A nanobody against the UPF0102 protein DCX00_09565

The target was DCX00_09565, a UPF0102 protein from Flavobacteriales, possibly represented here by just one domain. Its site comprised a helical face from L69 to H80, strand residues E46 and S92 to R94, and the tail from D114 to P120. All structures and binding changes were predicted by computer, and none was measured in the lab.

Target sequence: MRTTKRGLWGEGLAAKYLQSSGYTIVERNWRWRKLEIDLIARLHDEWVFIEVKTRKKGYLASALEAVDLHKQQRIIEASHHFIRRLSKPPMSIRFDIVCVEFDAVGSRIQHIPDAFISLP

Starting nanobody: EVQLVESGGGLVQAGGSLRLFCAASGFTVSDYGMAWLRQAPGKRREWVALIRPDGSIVYADSVKDRFTISRDNAKNTVSLQMNSLKPEDTAIYFCARKEKYIIDLWGQGTQVTVSS

Predicted starting complex, target first:
């Protein structure tokens, strides 16, 4: 019933963090068919595609593993469909991860810019 | 024990040439897309050249006609011939293995410095 509330809360925190860091949030939870991107933002002339990870502070074996390769492939594919809808080709694109870690006391954000790279 | 080891980096004058080598172990280079990427000081890592399993090759616009990627299946290596080098080519150069859209294996990199 509430499985998406934590995710939406985490995405909200990530969006606020990015805005305070100078990003403009363009889309949230953007979807194309089965593909989705958590946040799409602008920083200067860059289009930034962001995966938000929300997790409780605790057991984190390989928790800083920033990369699920299958998920990266899906995000990159989604970004191609988003970019094709733009009136001007992007000068630069980037893929980031924002990790929101929380406990009973509060939350902490780790922003990993340029976390993975698309190859043609 | 899957790994990539780059070599051949160094200091070269502008207009000069340098050849980089990438030795692969634990897999066959011709089964994958193999790429060279570079990262200049203070800049993001950028793609430079890609050779696909079928032998097709793609270059970034900034290096087109100056750089040549090649593959030696007998030695299980990938090379990058860099000609007409510019100070802007100064970077750490990485060899990488492509799986679908992404890189799933990186080398440690080799420094190329182009002096004016």
């Amino acid at each position: 019933m509430r499985t998406t509330k934590r995710g939406l809360w985490g995405e909200g925190l990530a969006a606020k963090y990015l805005q305070s860091s100078g990003y403009t949030i363009v889309e949230r939870n953007w979807r194309w068919r089965k593909l989705e991107i958590d946040l799409i933002a602008r920083l200067h002339d860059e289009w930034v595609f962001i995966e938000v990870k929300t997790r409780k502070k605790g057991y984190l074996a390989s928790a800083l593993e920033a990369v699920d390769l299958h998920k990266q492939q899906r995000i990159i594919e989604a970004s191609h469909h988003f970019i094709r809808r733009l009136s001007k080709p992007p000068m630069s694109i980037r893929f980031d991860i924002v990790c929101v870690e929380f406990d009973a006391v509060g939350s902490r954000i780790q922003h990993i810019p340029d976390a993975f790279i698309s190859l043609p | 024990e899957v790994q990539l080891v780059e070599s051949g980096g160094g200091l070269v004058q502008a207009g000069g040439s340098l050849r980089l080598f990438c030795a692969a172990s634990g897999f066959t280079v011709s089964d994958y897309g193999m790429a060279w990427l570079r990262q200049a000081p203070g800049k993001r890592r950028e793609w430079v050249a890609l050779i696909r399993p079928d032998g097709s090759i793609v270059y970034a616009d900034s290096v087109k006609d100056r750089f040549t990627i090649s593959r030696d299946n007998a030695k299980n290596t990938v090379s990058l011939q860099m000609n007409s080098l510019k100070p802007e080519d100064t970077a750490i150069y990485f060899c990488a293995r492509k799986e679908k859209y992404i890189i799933d294996l990186w080398g440690q990199g080799t420094q190329v410095t182009v002096s004016s």

Numbering runs sequentially along each chain, without an antibody scheme. Initially, the nanobody's CDR3 lay against the target's helix and L119, CDR2 met P120, and the framework covered the tail, with its R44 forming salt bridges to target E46 and D114. Every substitution below was in the nanobody.

The first trial combined I102→A and D104→P in CDR3. I102 had packed against target L69, Q72 and Q73, while D104 grazed L69. The variant's predicted engagement with the target faded. No reliable pose emerged, so new contacts were unknown. Alanine offers less packing surface and proline constrains the backbone, and either could have mattered.

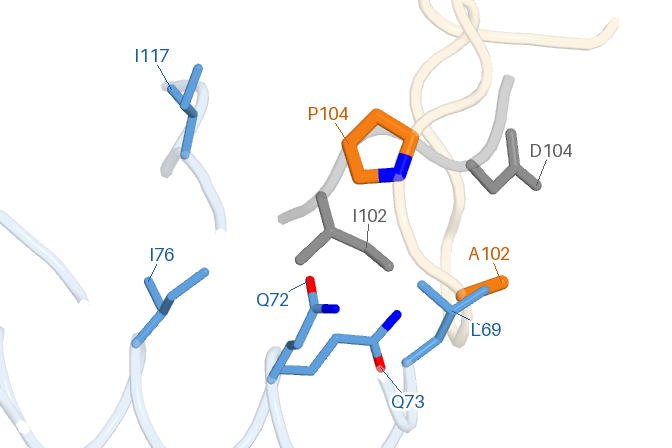
I102→A and D104→P overlaid on the earlier pose near target L69, Q72 and Q73, with old side chains gray, new ones orange and target residues blue. Here and below, any dashes link polar atoms that lie close in one sampled model; the description keeps to bonds found in a majority of the models.

Trial 2 put aromatics at the same helix-facing positions, with I102→W and D104→Y. Against the starting design, predicted binding was weaker. Again the model could not place the binder with confidence. Two large rings may have been more than the space beside the helix could accommodate.

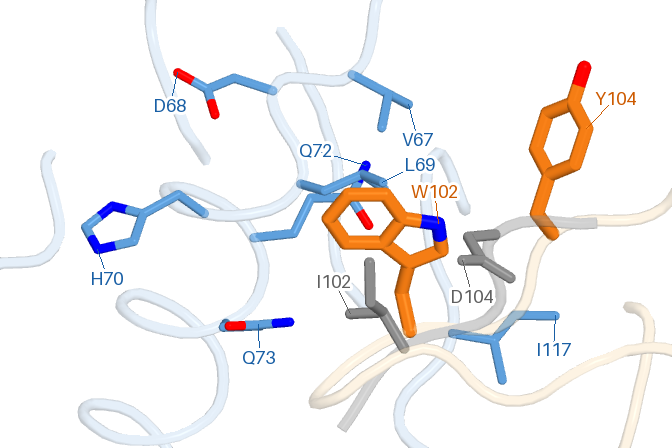
I102→W and D104→Y overlaid on the earlier pose near target L69, H70, Q72 and Q73.

Trial 3 paired V58→Y in CDR2, where valine brushed target P120, with K100→R in CDR3, where lysine rested on Q73. Together they hurt computed binding. Both side chains grew, so crowding was possible, but without a dependable pose the cause remained open.

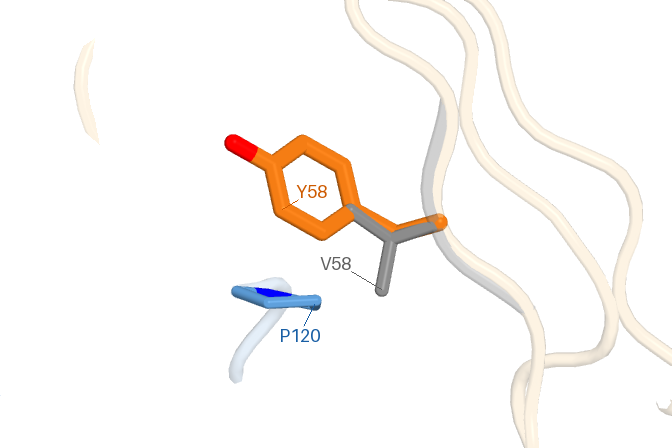
V58→Y overlaid on the earlier pose beside target P120.

Trial 4 made K100→N and I102→T, changing the lysine on target Q73 and the isoleucine against L69, Q72 and Q73. Computationally, this binder performed comparably to the starting design, which was retained. Both new residues packed on Q73, and T102 hydrogen-bonded to the backbone of I117. That bond may have offset lost packing, and the lysine's charge seemed dispensable.

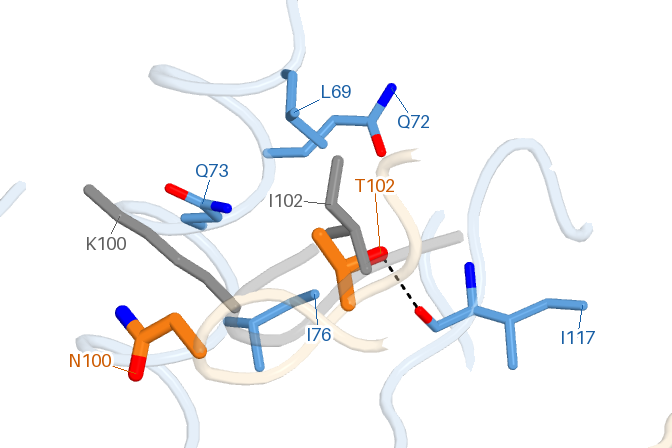
I102→T and K100→N near target L69, Q72, Q73 and I117.

Trial 5 combined I102→T with its neighbour, Y101→M. The tyrosine had lain across target Q73, I76, E77 and H80, with a main-chain hydrogen bond to L119. Predicted affinity went up, and this became the best design so far. M101 kept that bond and packed on I76 and E77. T102 hydrogen-bonded to Q72 and the I117 backbone, while binder D104 settled against L69. Flexible methionine may have fitted the helix more easily than a rigid ring, although neither substitution was tested alone.

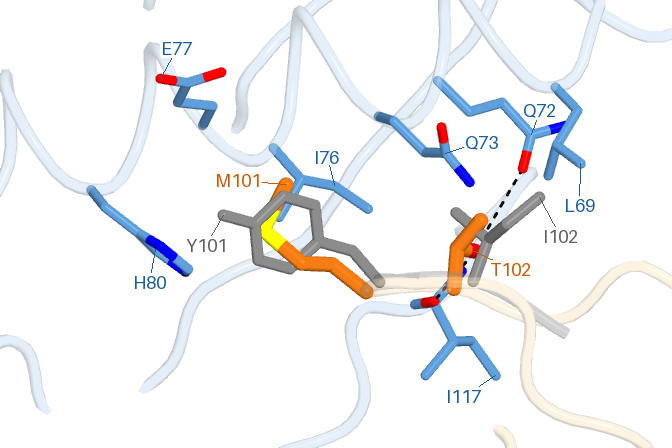
Y101→M and I102→T near target Q72, Q73, I76, E77, H80 and I117.

Trial 6 trimmed two hydrophobic residues, with L50→V in CDR2 and I103→V in CDR3. They had packed on target P120 and L119, respectively. The variant's engagement with the target likely intensified, and both valines were carried forward. Each kept its predecessor's partner, and binder V58 now packed on P120 too. The smaller side chains perhaps let the tail sit more snugly.

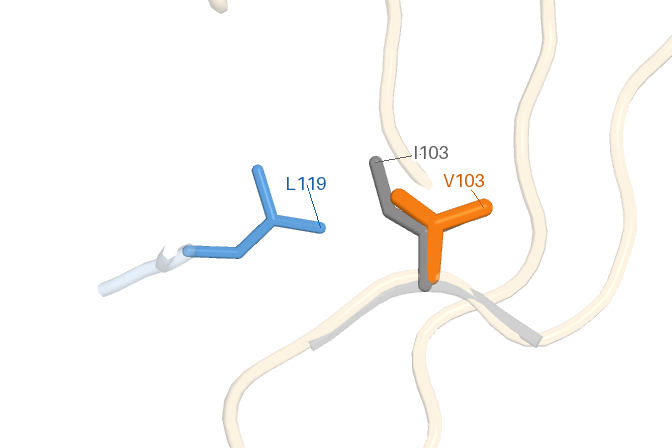
I103→V beside target L119.

Trial 7 introduced A35→R in CDR1 and D104→G. The alanine had just reached target L119, and the aspartate lay against L69. Compared with the best design so far, predicted binding was far weaker, and no trustworthy pose was found. A long, charged arginine would plausibly fit poorly beside L119, while glycine may have loosened CDR3.

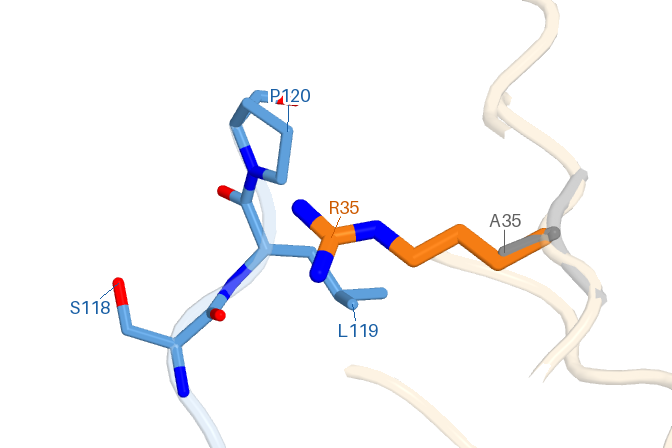
A35→R overlaid on the earlier pose near target S118, L119 and P120.

Trial 8 made R52→Q in CDR2 and T102→N. R52 had hydrogen-bonded to the backbone of target P120, and T102 to Q72 and the I117 backbone. The pair hurt modelled binding. Q52 preserved the P120 bond, while N102 bonded to Q72 and Q73 and packed on I76 but lost I117. Binder V58 also left P120, and M101 lost its packing on Q73. The new polar contacts apparently did not make up for the altered fit.

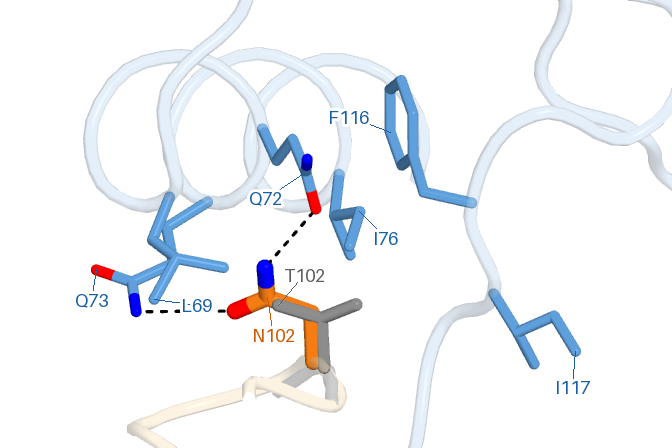
T102→N near target Q72, Q73, I76 and I117.

Trial 9 used K100→G and T102→A, removing the lysine on target Q73 and the hydroxyl that bonded to Q72 and I117. In the calculations, this variant bound about as well as the best design so far, which stayed in place. Both new residues made only glancing contacts, while framework L37 picked up target L119. Neither the lysine nor the threonine's hydrogen bonds appeared essential.

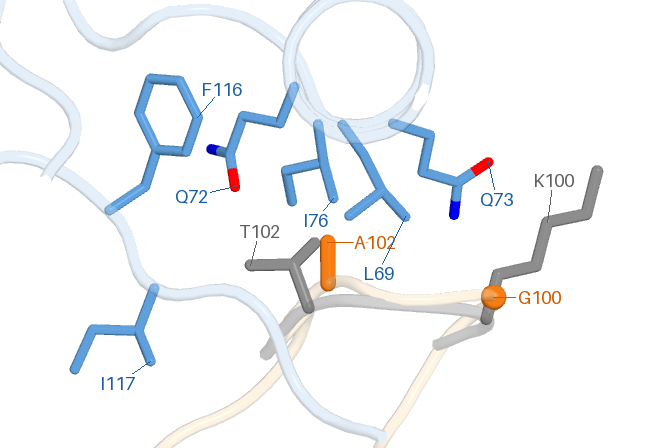
T102→A and K100→G near target L69, Q72, Q73 and I117.

Trial 10 combined T102→R and D104→N, replacing the threonine between target Q72 and I117 and the aspartate on L69. Predicted affinity dropped sharply. R102 packed on L69 and Q73 without the threonine's hydrogen bonds, and N104 stayed on L69. Since alanine had also forgone those bonds, arginine's bulk or the shift toward positive charge seemed a likelier cause.

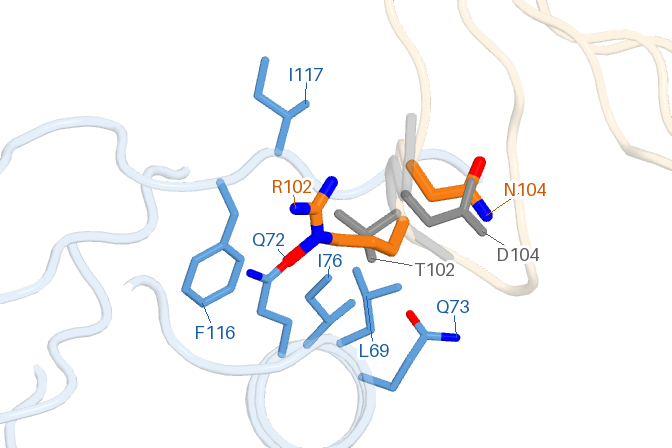
T102→R and D104→N near target L69, Q72, Q73 and I117.

Trial 11 made M101→L and V103→K. Methionine had packed on target Q73, I76 and E77 and held L119 through its main chain, while valine packed on L119. Engagement with the target was predicted to fade greatly. The pose shifted, with L101 moving to I117 and L119, K103 skimming P113 to A115, and framework R44 and R45 losing contacts. A charge beside hydrophobic L119 could have forced the move, though leucine's branched shape may have contributed.

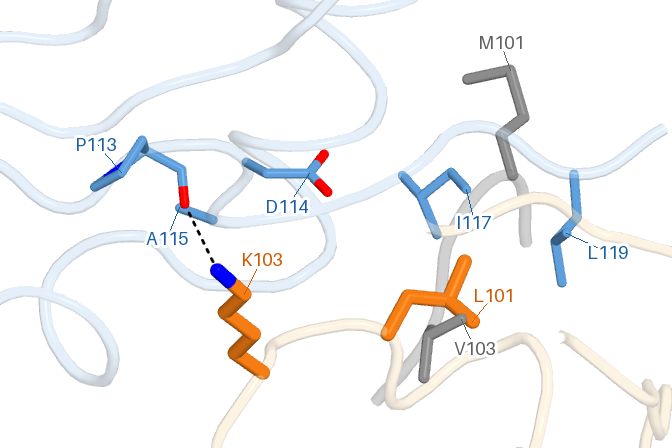
M101→L and V103→K near target P113, D114, A115, I117 and L119, with the old binder overlaid on the new pose.

Trial 12 changed the same methionine on the helix and valine on target L119, this time with M101→R and V103→L. Relative to the best design so far, computed binding was much weaker. R101 packed on I76 and H80, hydrogen-bonded to H80 and kept the main-chain bond, and L103 still met L119. However, binder R45 and T102 lost their contacts with I117, and R52 its bond to P120. The larger pair may have pried the nanobody away from the tail.

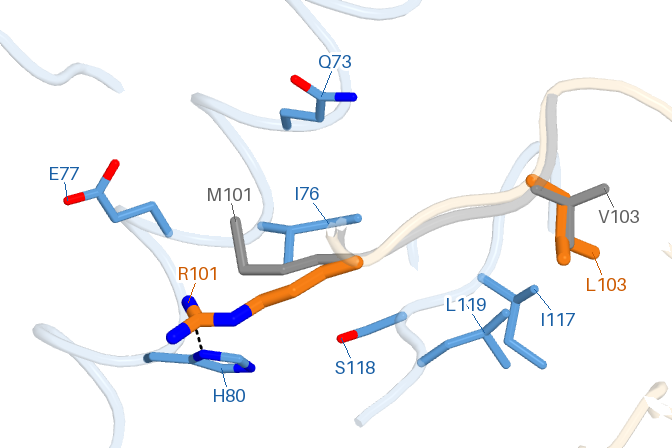
M101→R and V103→L near target I76, E77, H80 and L119.

Trial 13 paired R52→Y with T102→V, changing the residues that hydrogen-bonded to target P120 and to Q72 and I117. This neither helped nor hurt predicted binding appreciably, and it was not adopted. Y52 still bonded to the P120 backbone, suggesting that arginine was not uniquely suited to the job. V102, shaped like threonine but nonpolar, traded hydrogen bonds for packing on L69, Q72 and Q73.

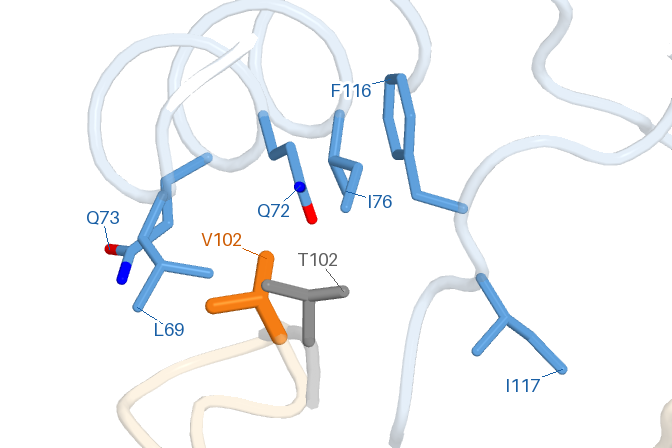
T102→V near target L69, Q72, Q73 and I117.

Trial 14 made V50→I, at the valine on target P120, and T102→Y, at the threonine between Q72 and I117. Computationally, this binder compared very unfavorably with the best design so far. I50 stayed on P120, and Y102 packed on and hydrogen-bonded to Q73. Elsewhere, binder R45 lost I117, V58 lost P120, and E99 lost its main-chain bond to Q73. Together with the tryptophan and arginine variants, this suggested limited room at 102, although each had come with a second substitution.

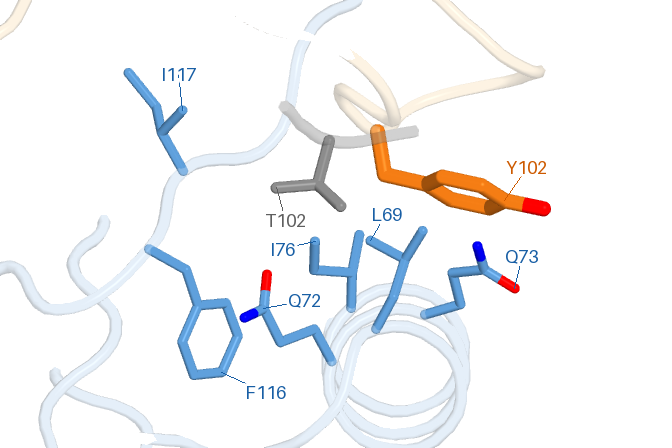
T102→Y near target Q72, Q73 and I117.

Trial 15 combined K98→P with T102→V. The CDR3 lysine had packed on target L119 and hydrogen-bonded to the P120 backbone, and the threonine had bonded to Q72 and I117. Predicted affinity held steady, so the best design so far was unchanged. P98 kept the L119 packing without the bond, and V102 again met L69, Q72 and Q73. Framework R44 lost its salt bridge to D114. These polar contacts were apparently replaceable.

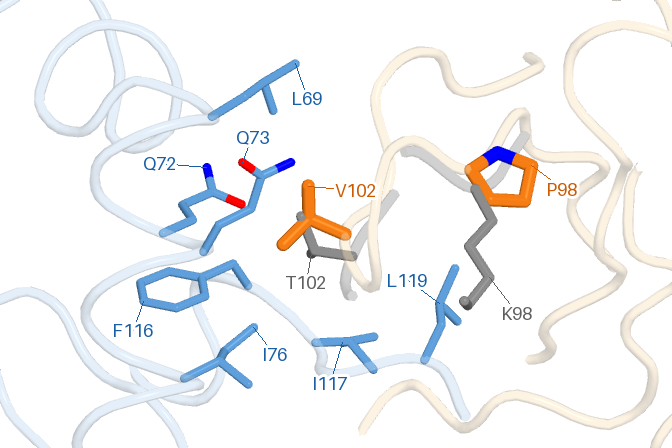
T102→V and K98→P near target L69, Q72, Q73 and L119.

Trial 16 joined E99→W in CDR3 to T102→V. The glutamate had bonded to target Q73 through its main chain, and the threonine to Q72 and I117. The variant's predicted engagement intensified, and both substitutions were kept. W99 packed on L69 and H70, V102 on L69, Q72 and Q73, and binder M101 reached H80. Because T102→V had twice appeared in neutral variants, the tryptophan's broad ring was the likelier source of the gain, though it was never tested alone.

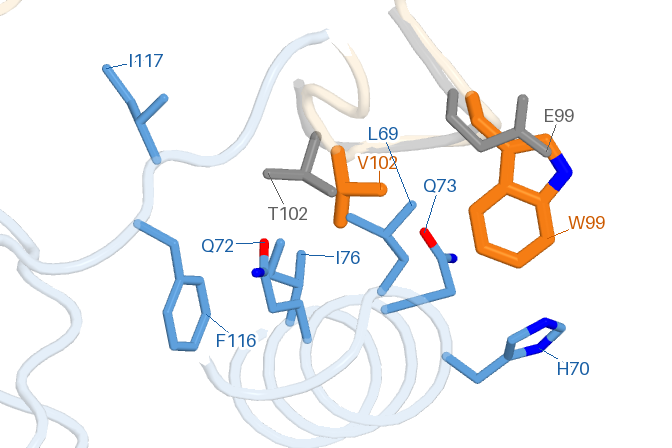
T102→V and E99→W near target L69, H70, Q72 and Q73.

That variant was the best overall, differing from the start by L50→V, E99→W, Y101→M, I102→V and I103→V. It had a confidently modelled interface and was predicted to bind far better than the starting nanobody.

Final nanobody: EVQLVESGGGLVQAGGSLRLFCAASGFTVSDYGMAWLRQAPGKRREWVAVIRPDGSIVYADSVKDRFTISRDNAKNTVSLQMNSLKPEDTAIYFCARKWKMVVDLWGQGTQVTVSS

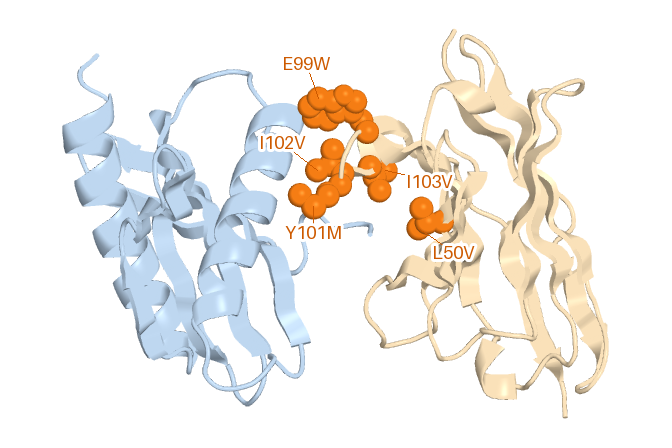
The final complex, with the target pale blue, the nanobody pale orange and side chains that differ from the start shown as orange spheres.

For this target, the predictions favored a close, largely hydrophobic fit to both the tail and the helix. On the tail, I117, L119 and P120 were held by binder L37 and W47, with compact valines at 50, 58 and 103, a hydrogen-bonding side chain at 52 and the main chain of 101. Framework R44 supplied a salt bridge to target E46, though it was never varied. On the helix, the preferred combination was tryptophan at 99 over L69 and H70, flexible methionine at 101 along Q73 to H80, and a small residue such as valine or threonine at 102. Binder positions 98 and 100 appeared more forgiving.

With the caution that all substitutions came in pairs, the predictions argued against bulk at 102, arginine at 35 or 101, and lysine or leucine at 103. They also favored leaving D104 alone, since every variant that replaced it fared worse. Extra hydrogen bonds to the helix did not rescue designs that loosened their hold on the tail.